# Fitting a helical minibinder to ribosome-binding factor A

This site on bacterial ribosome-binding factor A poses a mixed chemical problem. A helix rich in leucine and isoleucine lies beside strands bearing aromatic and acidic side chains, with basic residues nearby. A binder has to cover the greasy parts without stranding charges away from water or a partner.

Target sequence: MSNRVEKLNSEFKRYIAELLQKKVKDPRITEMYTILEVDCDKELTTAKVYVSVYSTDEQRAAQTFLAIKESEPLLRKEIGRSMHIRKVPQFVFIPDTTMKYAQKITELLNEISKD

Starting binder: SIMDRIFKKAQIYIIEYLLNPKDDLDEMEMMEKYRKKFLKELKKDGEVGEYVRSMSEEEYRALGRMFNMVFAILYNLKNKDPEMLKKLYDKLLQ

Every structure and every effect on binding here is computed, and none is measured. Each step makes one or more swaps in the template, meaning the best design so far.

## Helix 1 and the acidic strands

Step 1 tests D4Q, and predicted binding holds about level. The binder's D4 forms a salt bridge with target K104, whereas glutamine finds no lasting partner. That charge pair seems to be worth little, and the template stays as it is.

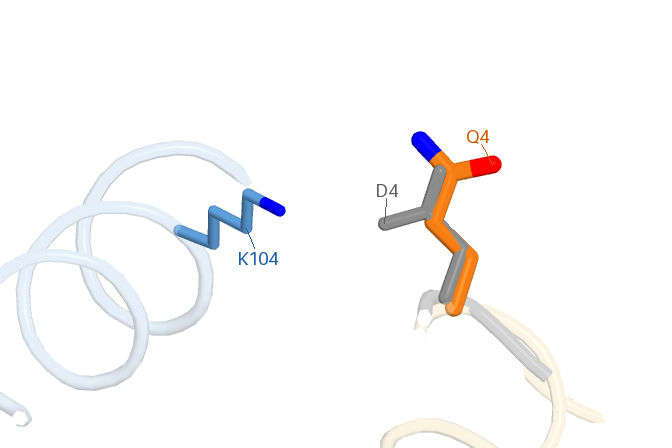
D4Q beside target K104, with the old side chain gray, the new one orange and target residues blue. Throughout, dashed lines are the polar contacts of just the one model drawn; the discussion ignores those that don't recur across predictions.

Step 2 sets M3S, R65L and L92F against the template, and the variant is predicted to bind far more weakly. The binder's R65 lies against target L36, E37 and Y50 and pairs its charge with E37. Leucine keeps the packing but cannot make the salt bridge. Binder positions 3 and 92 only graze the target, so the lost charge is the likeliest cause, though it is not isolated.

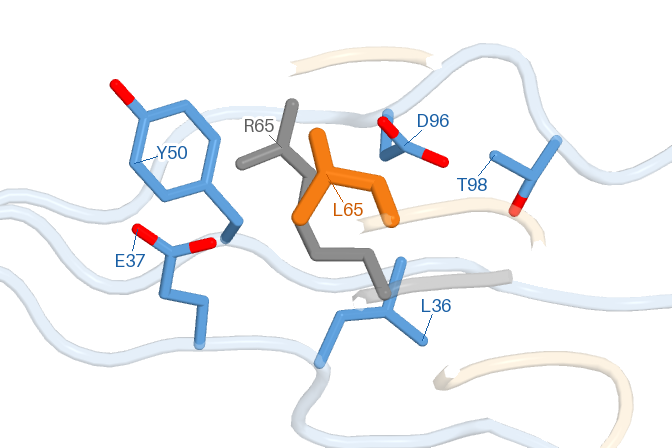
R65L with target L36, E37, Y50, D96 and T98.

## Along the target's C-terminal helix

In step 3, the combination of M31A, M66I and M84F hinders predicted binding. The binder gives up a faint touch on target K13, while I66 adds target T98 to its Y101 contact and F84 adds S113 to L109 and I112. The contacts do not explain the decline, and the swaps are dropped.

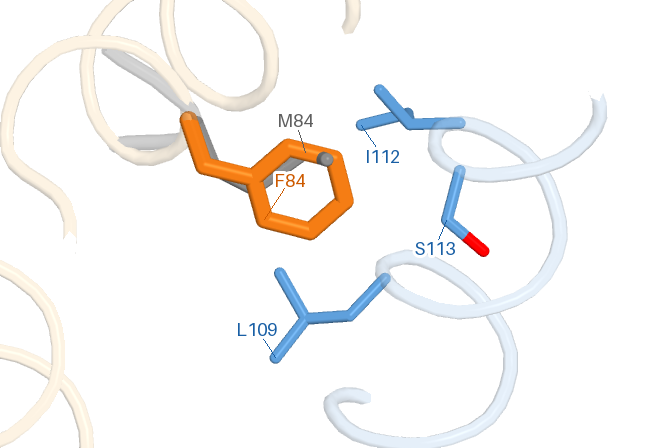
M84F with target L109, I112 and S113.

Incorporating K91Y in step 4 boosts predicted affinity. The binder's lysine rests on target L108, E111 and I112, with a salt bridge to E111. Tyrosine gives up E111 and keeps the two aliphatic neighbors. A broad ring probably covers them well enough to outweigh the charge pair. Y91 joins the template.

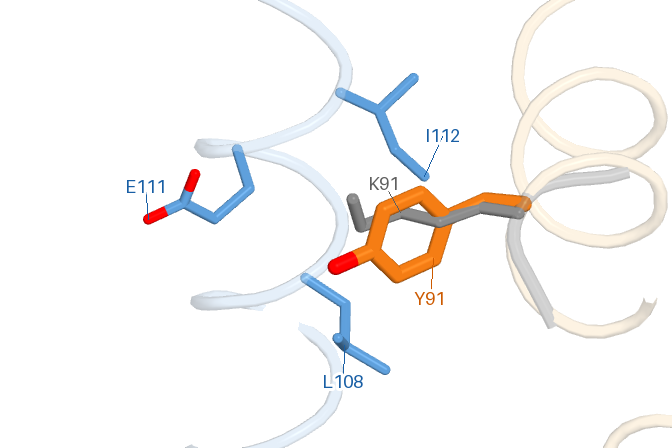
K91Y with target L108, E111 and I112.

Step 5 evaluates L77K, and the result is a looser predicted binder than the template. Both side chains touch target L109, but lysine brings a charge to a nonpolar contact, which plausibly costs it some hydration. The leucine stays.

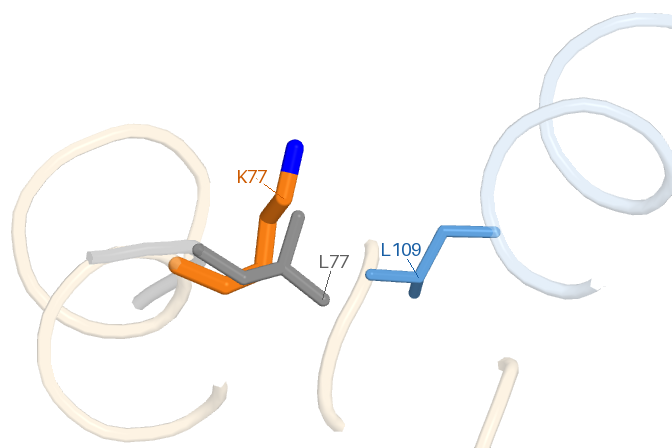
L77K beside target L109.

Step 6 concerns I73V, and modelled binding worsens. The binder's isoleucine spans target Y54, A102 and I105. Valine, one carbon shorter, no longer reaches Y54. Binder M69 and L74 pick up contacts, but these apparently do not compensate, so valine is rejected.

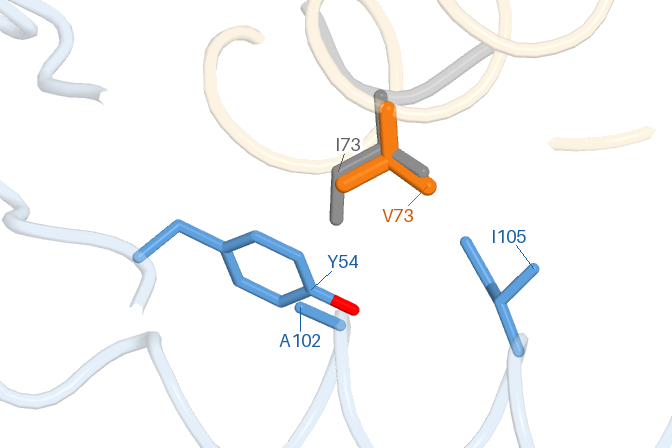
I73V with target Y54, A102 and I105.

## Helices 2 and 4, and the adjoining surface

Step 7 compares the E29Q and R65A variant with the template, and it is predicted to bind much more weakly. In the template, binder R65 bridges to target E37 and D96. Alanine loses both, along with the packing on target L36 and Y50, and merely brushes T98. Binder position 29 loses a marginal contact with target R14.

The whole binder shifts, and its D26 parts from target R14 as its M28 leaves K13. This fits an anchoring role for the arginine, although E29Q may share the blame.

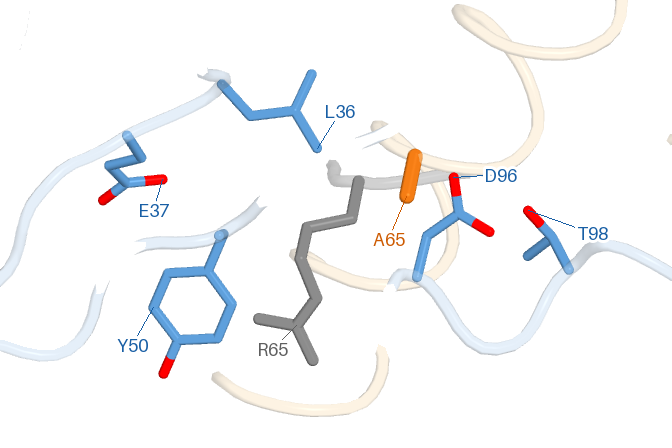
R65A with target L36, E37, Y50, D96 and T98.

For this binder, step 8's F7Y, I73F and K87R together help predicted binding. F73 keeps target Y54 and I105 and exchanges A102 for M32 and L109, linking the target's loops to its helix. Y7 trades some packing for hydrogen bonds to the backbone of target Y101 and I105. R87 still rests on target I112 and now hydrogen bonds to its backbone. Any of these could contribute, and all three enter the template.

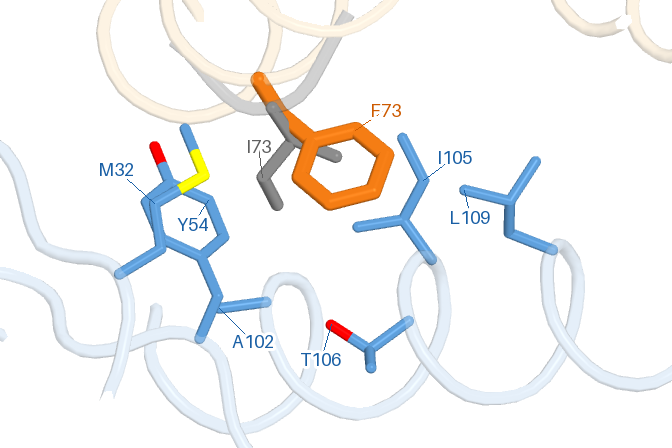
I73F with target M32, Y54, A102, I105, T106 and L109.

Incorporating E29L and K36Y in step 9 sharply reduces predicted affinity. The old binder residues only skim target R14 and E6, respectively, and the new ones make no stable contact. Such small contact changes do not account for the drop. Longer-range electrostatics or the binder's own fold might, but that is a guess. Neither swap is kept.

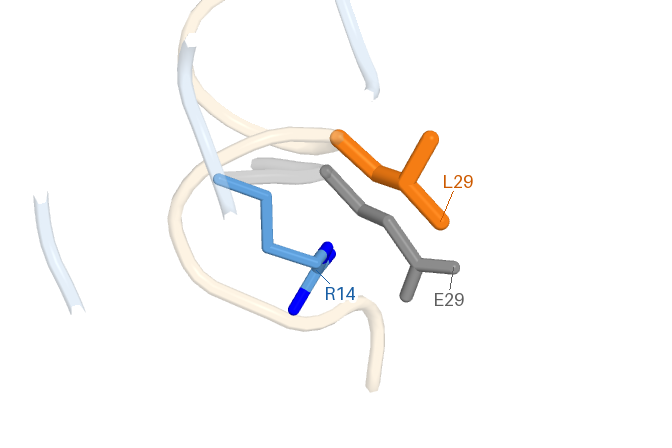
E29L near target R14.

Step 10 evaluates E29W, R65Q and M66N, giving a far looser predicted binder than the template. No reliable bound arrangement emerges, so there are no new contacts to read. The swaps remove the binder's charged partner for target E37 and D96, its methionine against T98 and its glutamate near R14. Their separate costs are unknown.

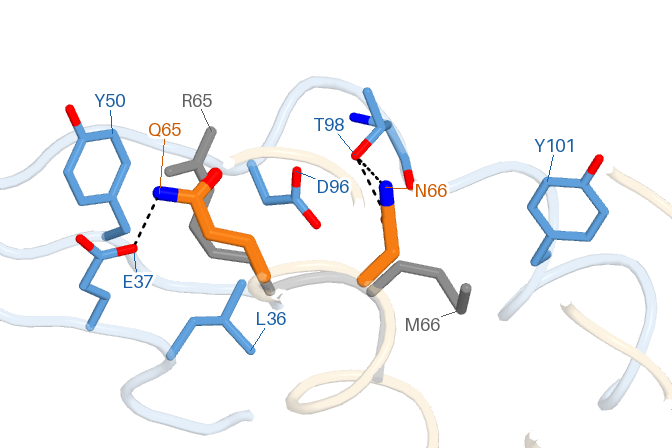
R65Q and M66N with target L36, E37, Y50, D96, T98 and Y101.

## The middle of helix 4 and its neighbors

Step 11 turns to M69L, and predicted binding worsens. The binder's methionine sits against target Y54, Y101 and A102, and its backbone hydrogen bonds to Y54. Leucine loses all of this and settles against target L36 and T98, while binder F73 slips off target L109. Both residues are nonpolar, so the difference is probably shape: methionine is longer, unbranched and flexible. M69 stays.

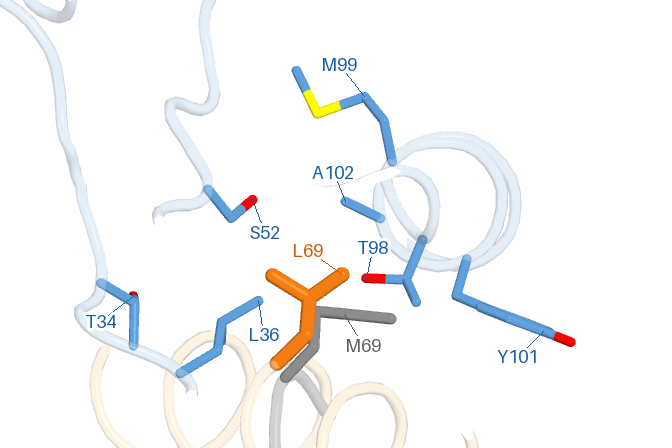
M69L with target T34, L36, S52, T98, M99, Y101 and A102.

Step 12 pits A62L, M69Q and M84Q against the template, and the variant is expected to bind far more weakly. Binder L62 packs against target T98. Q69 retains target Y54 and hydrogen bonds to S52 and the T98 backbone, but leaves Y101 and A102. Q84 abandons packing on target L109 and I112 for a hydrogen bond to S113. The new polar bonds seem a poor exchange for nonpolar coverage, and the set is discarded.

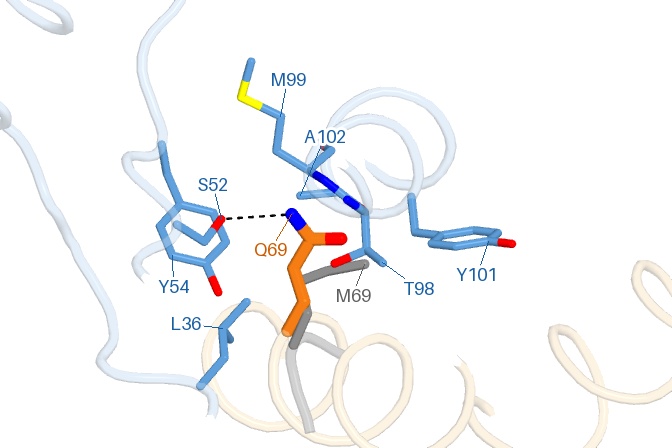
M69Q with target L36, S52, Y54, T98, M99, Y101 and A102.

In step 13, pairing M31W with N68K hinders modelled binding. The binder's N68 hydrogen bonds to the backbone of target L36, whereas lysine simply leans on T34 and L36. Tryptophan makes no more of target K13 than methionine does. Binder E32 gains a salt bridge to target K13 as binder D26 loses its own to R14. The missing backbone bond is a reasonable suspect, and the template is unchanged.

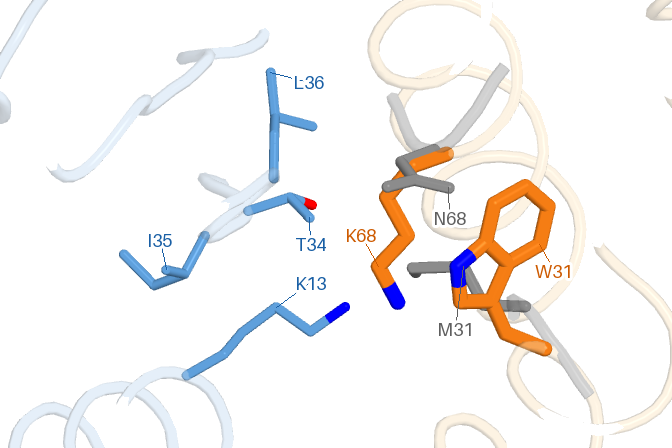
N68K and M31W with target K13, T34, I35 and L36.

Incorporating Y7H and F73I in step 14 reduces predicted affinity. Binder H7 keeps the hydrogen bond to the target's Y101 backbone but loses the one to I105. I73 regains target A102 while giving up M32 and L109, and binder M69 loses its backbone bond to target Y54. This supports keeping Y7 and F73, without saying which matters more.

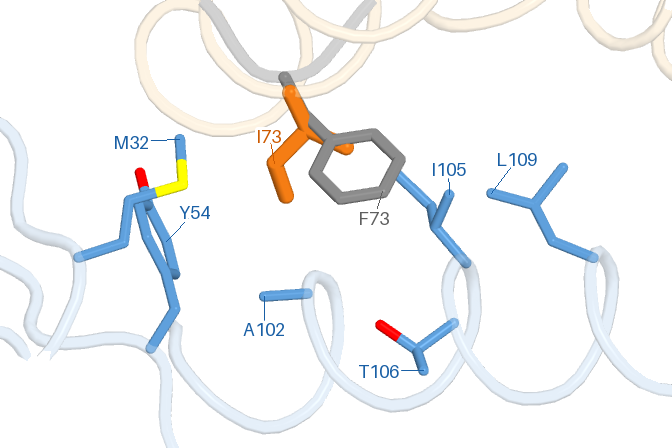
F73I with target M32, Y54, A102, I105, T106 and L109.

## Around target K13 and I105

Step 15 evaluates I14V with M31Q, and the result is a tighter predicted binder than the template. The binder's M31 hardly meets target K13, but glutamine hydrogen bonds to it, its amide oxygen being a natural acceptor for lysine. Binder position 14 has no persistent target contact either way. The new bond is the visible explanation, though valine could act through the fold. Both swaps are carried forward.

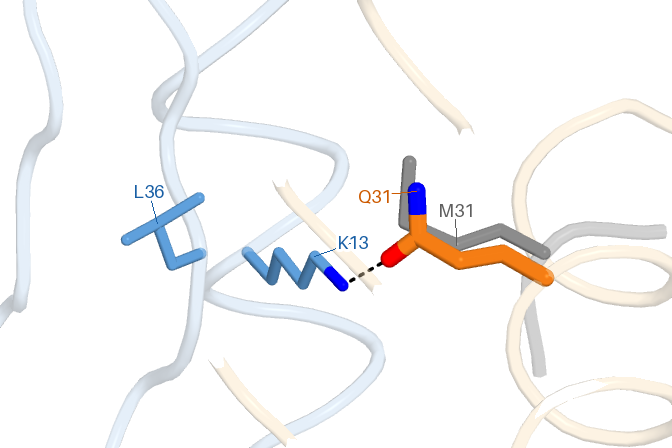
M31Q with target K13 and L36.

Step 16 concerns F73Q and L88Y, and predicted binding worsens greatly. Binder Q73 touches target Y54, A102 and I105 and bonds to the A102 backbone, but loses M32 and L109. Y88 adds target L109 to its L108 and I112 contacts. Elsewhere, binder R35 comes close to the like-charged target K13, and binder D4 loses its salt bridge. An amide in the ring's greasy slot is probably costly, though the larger Y88 may also disturb the fit. Both are dropped.

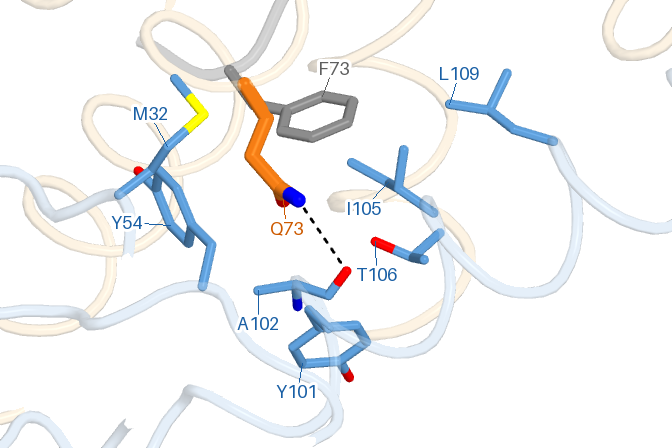
F73Q with target M32, Y54, Y101, A102, I105, T106 and L109.

Step 17 compares L74P with the template, and the variant is predicted to bind more weakly. Binder L74 rests on target I105. Proline loses that contact, as does binder Q11. Proline also lacks the backbone NH that a helix uses for hydrogen bonding, so it may strain helix 4. L74 stays.

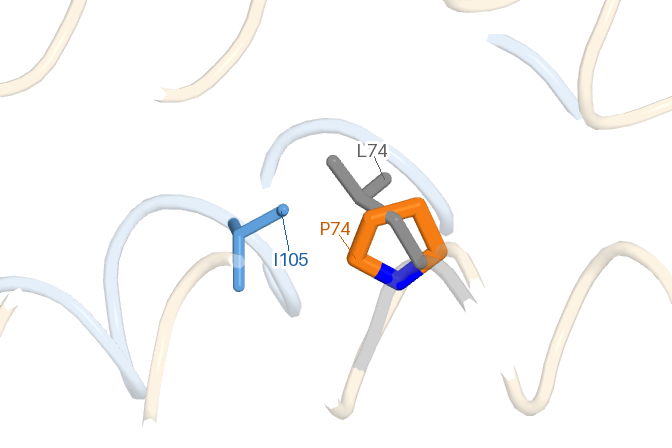
L74P beside target I105.

In step 18, M66Q with M69A hinders predicted binding. Binder Q66 only grazes target T98, where methionine packs against it. A69 keeps the backbone bond to target Y54 but is too short to pack on Y54, Y101 or A102. That bond alone appears insufficient, and both methionines remain.

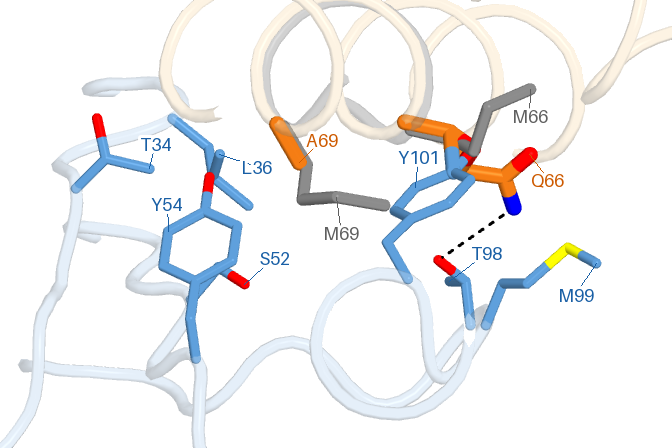
M69A and M66Q with target T34, L36, S52, Y54, T98, M99 and Y101.

## What this target wants from a binder

The best design is the template from step 15, carrying F7Y, I14V, M31Q, I73F, K87R and K91Y. It is predicted to bind far better than the start, with a confidently modelled interface.

Final binder: SIMDRIYKKAQIYVIEYLLNPKDDLDEMEMQEKYRKKFLKELKKDGEVGEYVRSMSEEEYRALGRMFNMVFAFLYNLKNKDPEMLKRLYDYLLQ

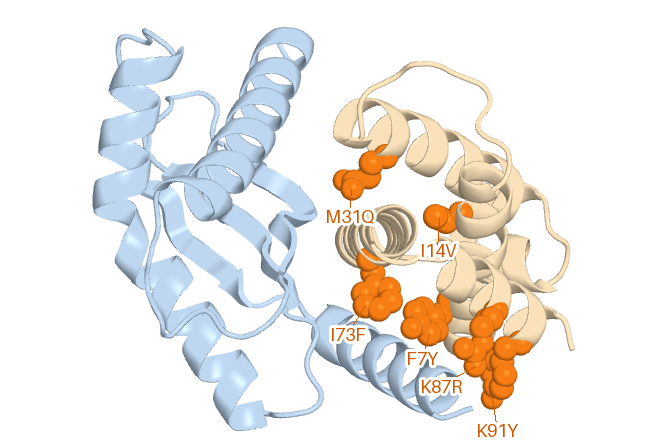
The final complex, with the target pale blue, the binder pale orange and the side chains that differ from the start as orange spheres.

The predictions favor a nonpolar center on binder helix 4. That means flexible methionine at 69 against target Y54, Y101 and A102, and a large hydrophobe at 73, where phenylalanine reaches from target M32 to L109. Leucines at binder positions 74 and 77 cover target I105 and L109. Binder M84, L88 and Y91 continue along the target helix, with tyrosine at 91 preferred over a salt-bridging lysine.

Around that center, the predictions favor binder R65 facing target E37 and D96. Every variant lacking it fares far worse, though each carries other swaps. The favored design also has binder Y7, N68 and R87 bonding to the target's backbone, and Q31 bonding to target K13, again with individual contributions unresolved. Binder D4 looks replaceable, whereas E29 is safest left alone because every set that changes it does badly.

The predictions argue against shortened or polar side chains in the nonpolar center, a charge against target L109, and proline within helix 4. Extra hydrogen bonds do not rescue the variants that give up packing to make them.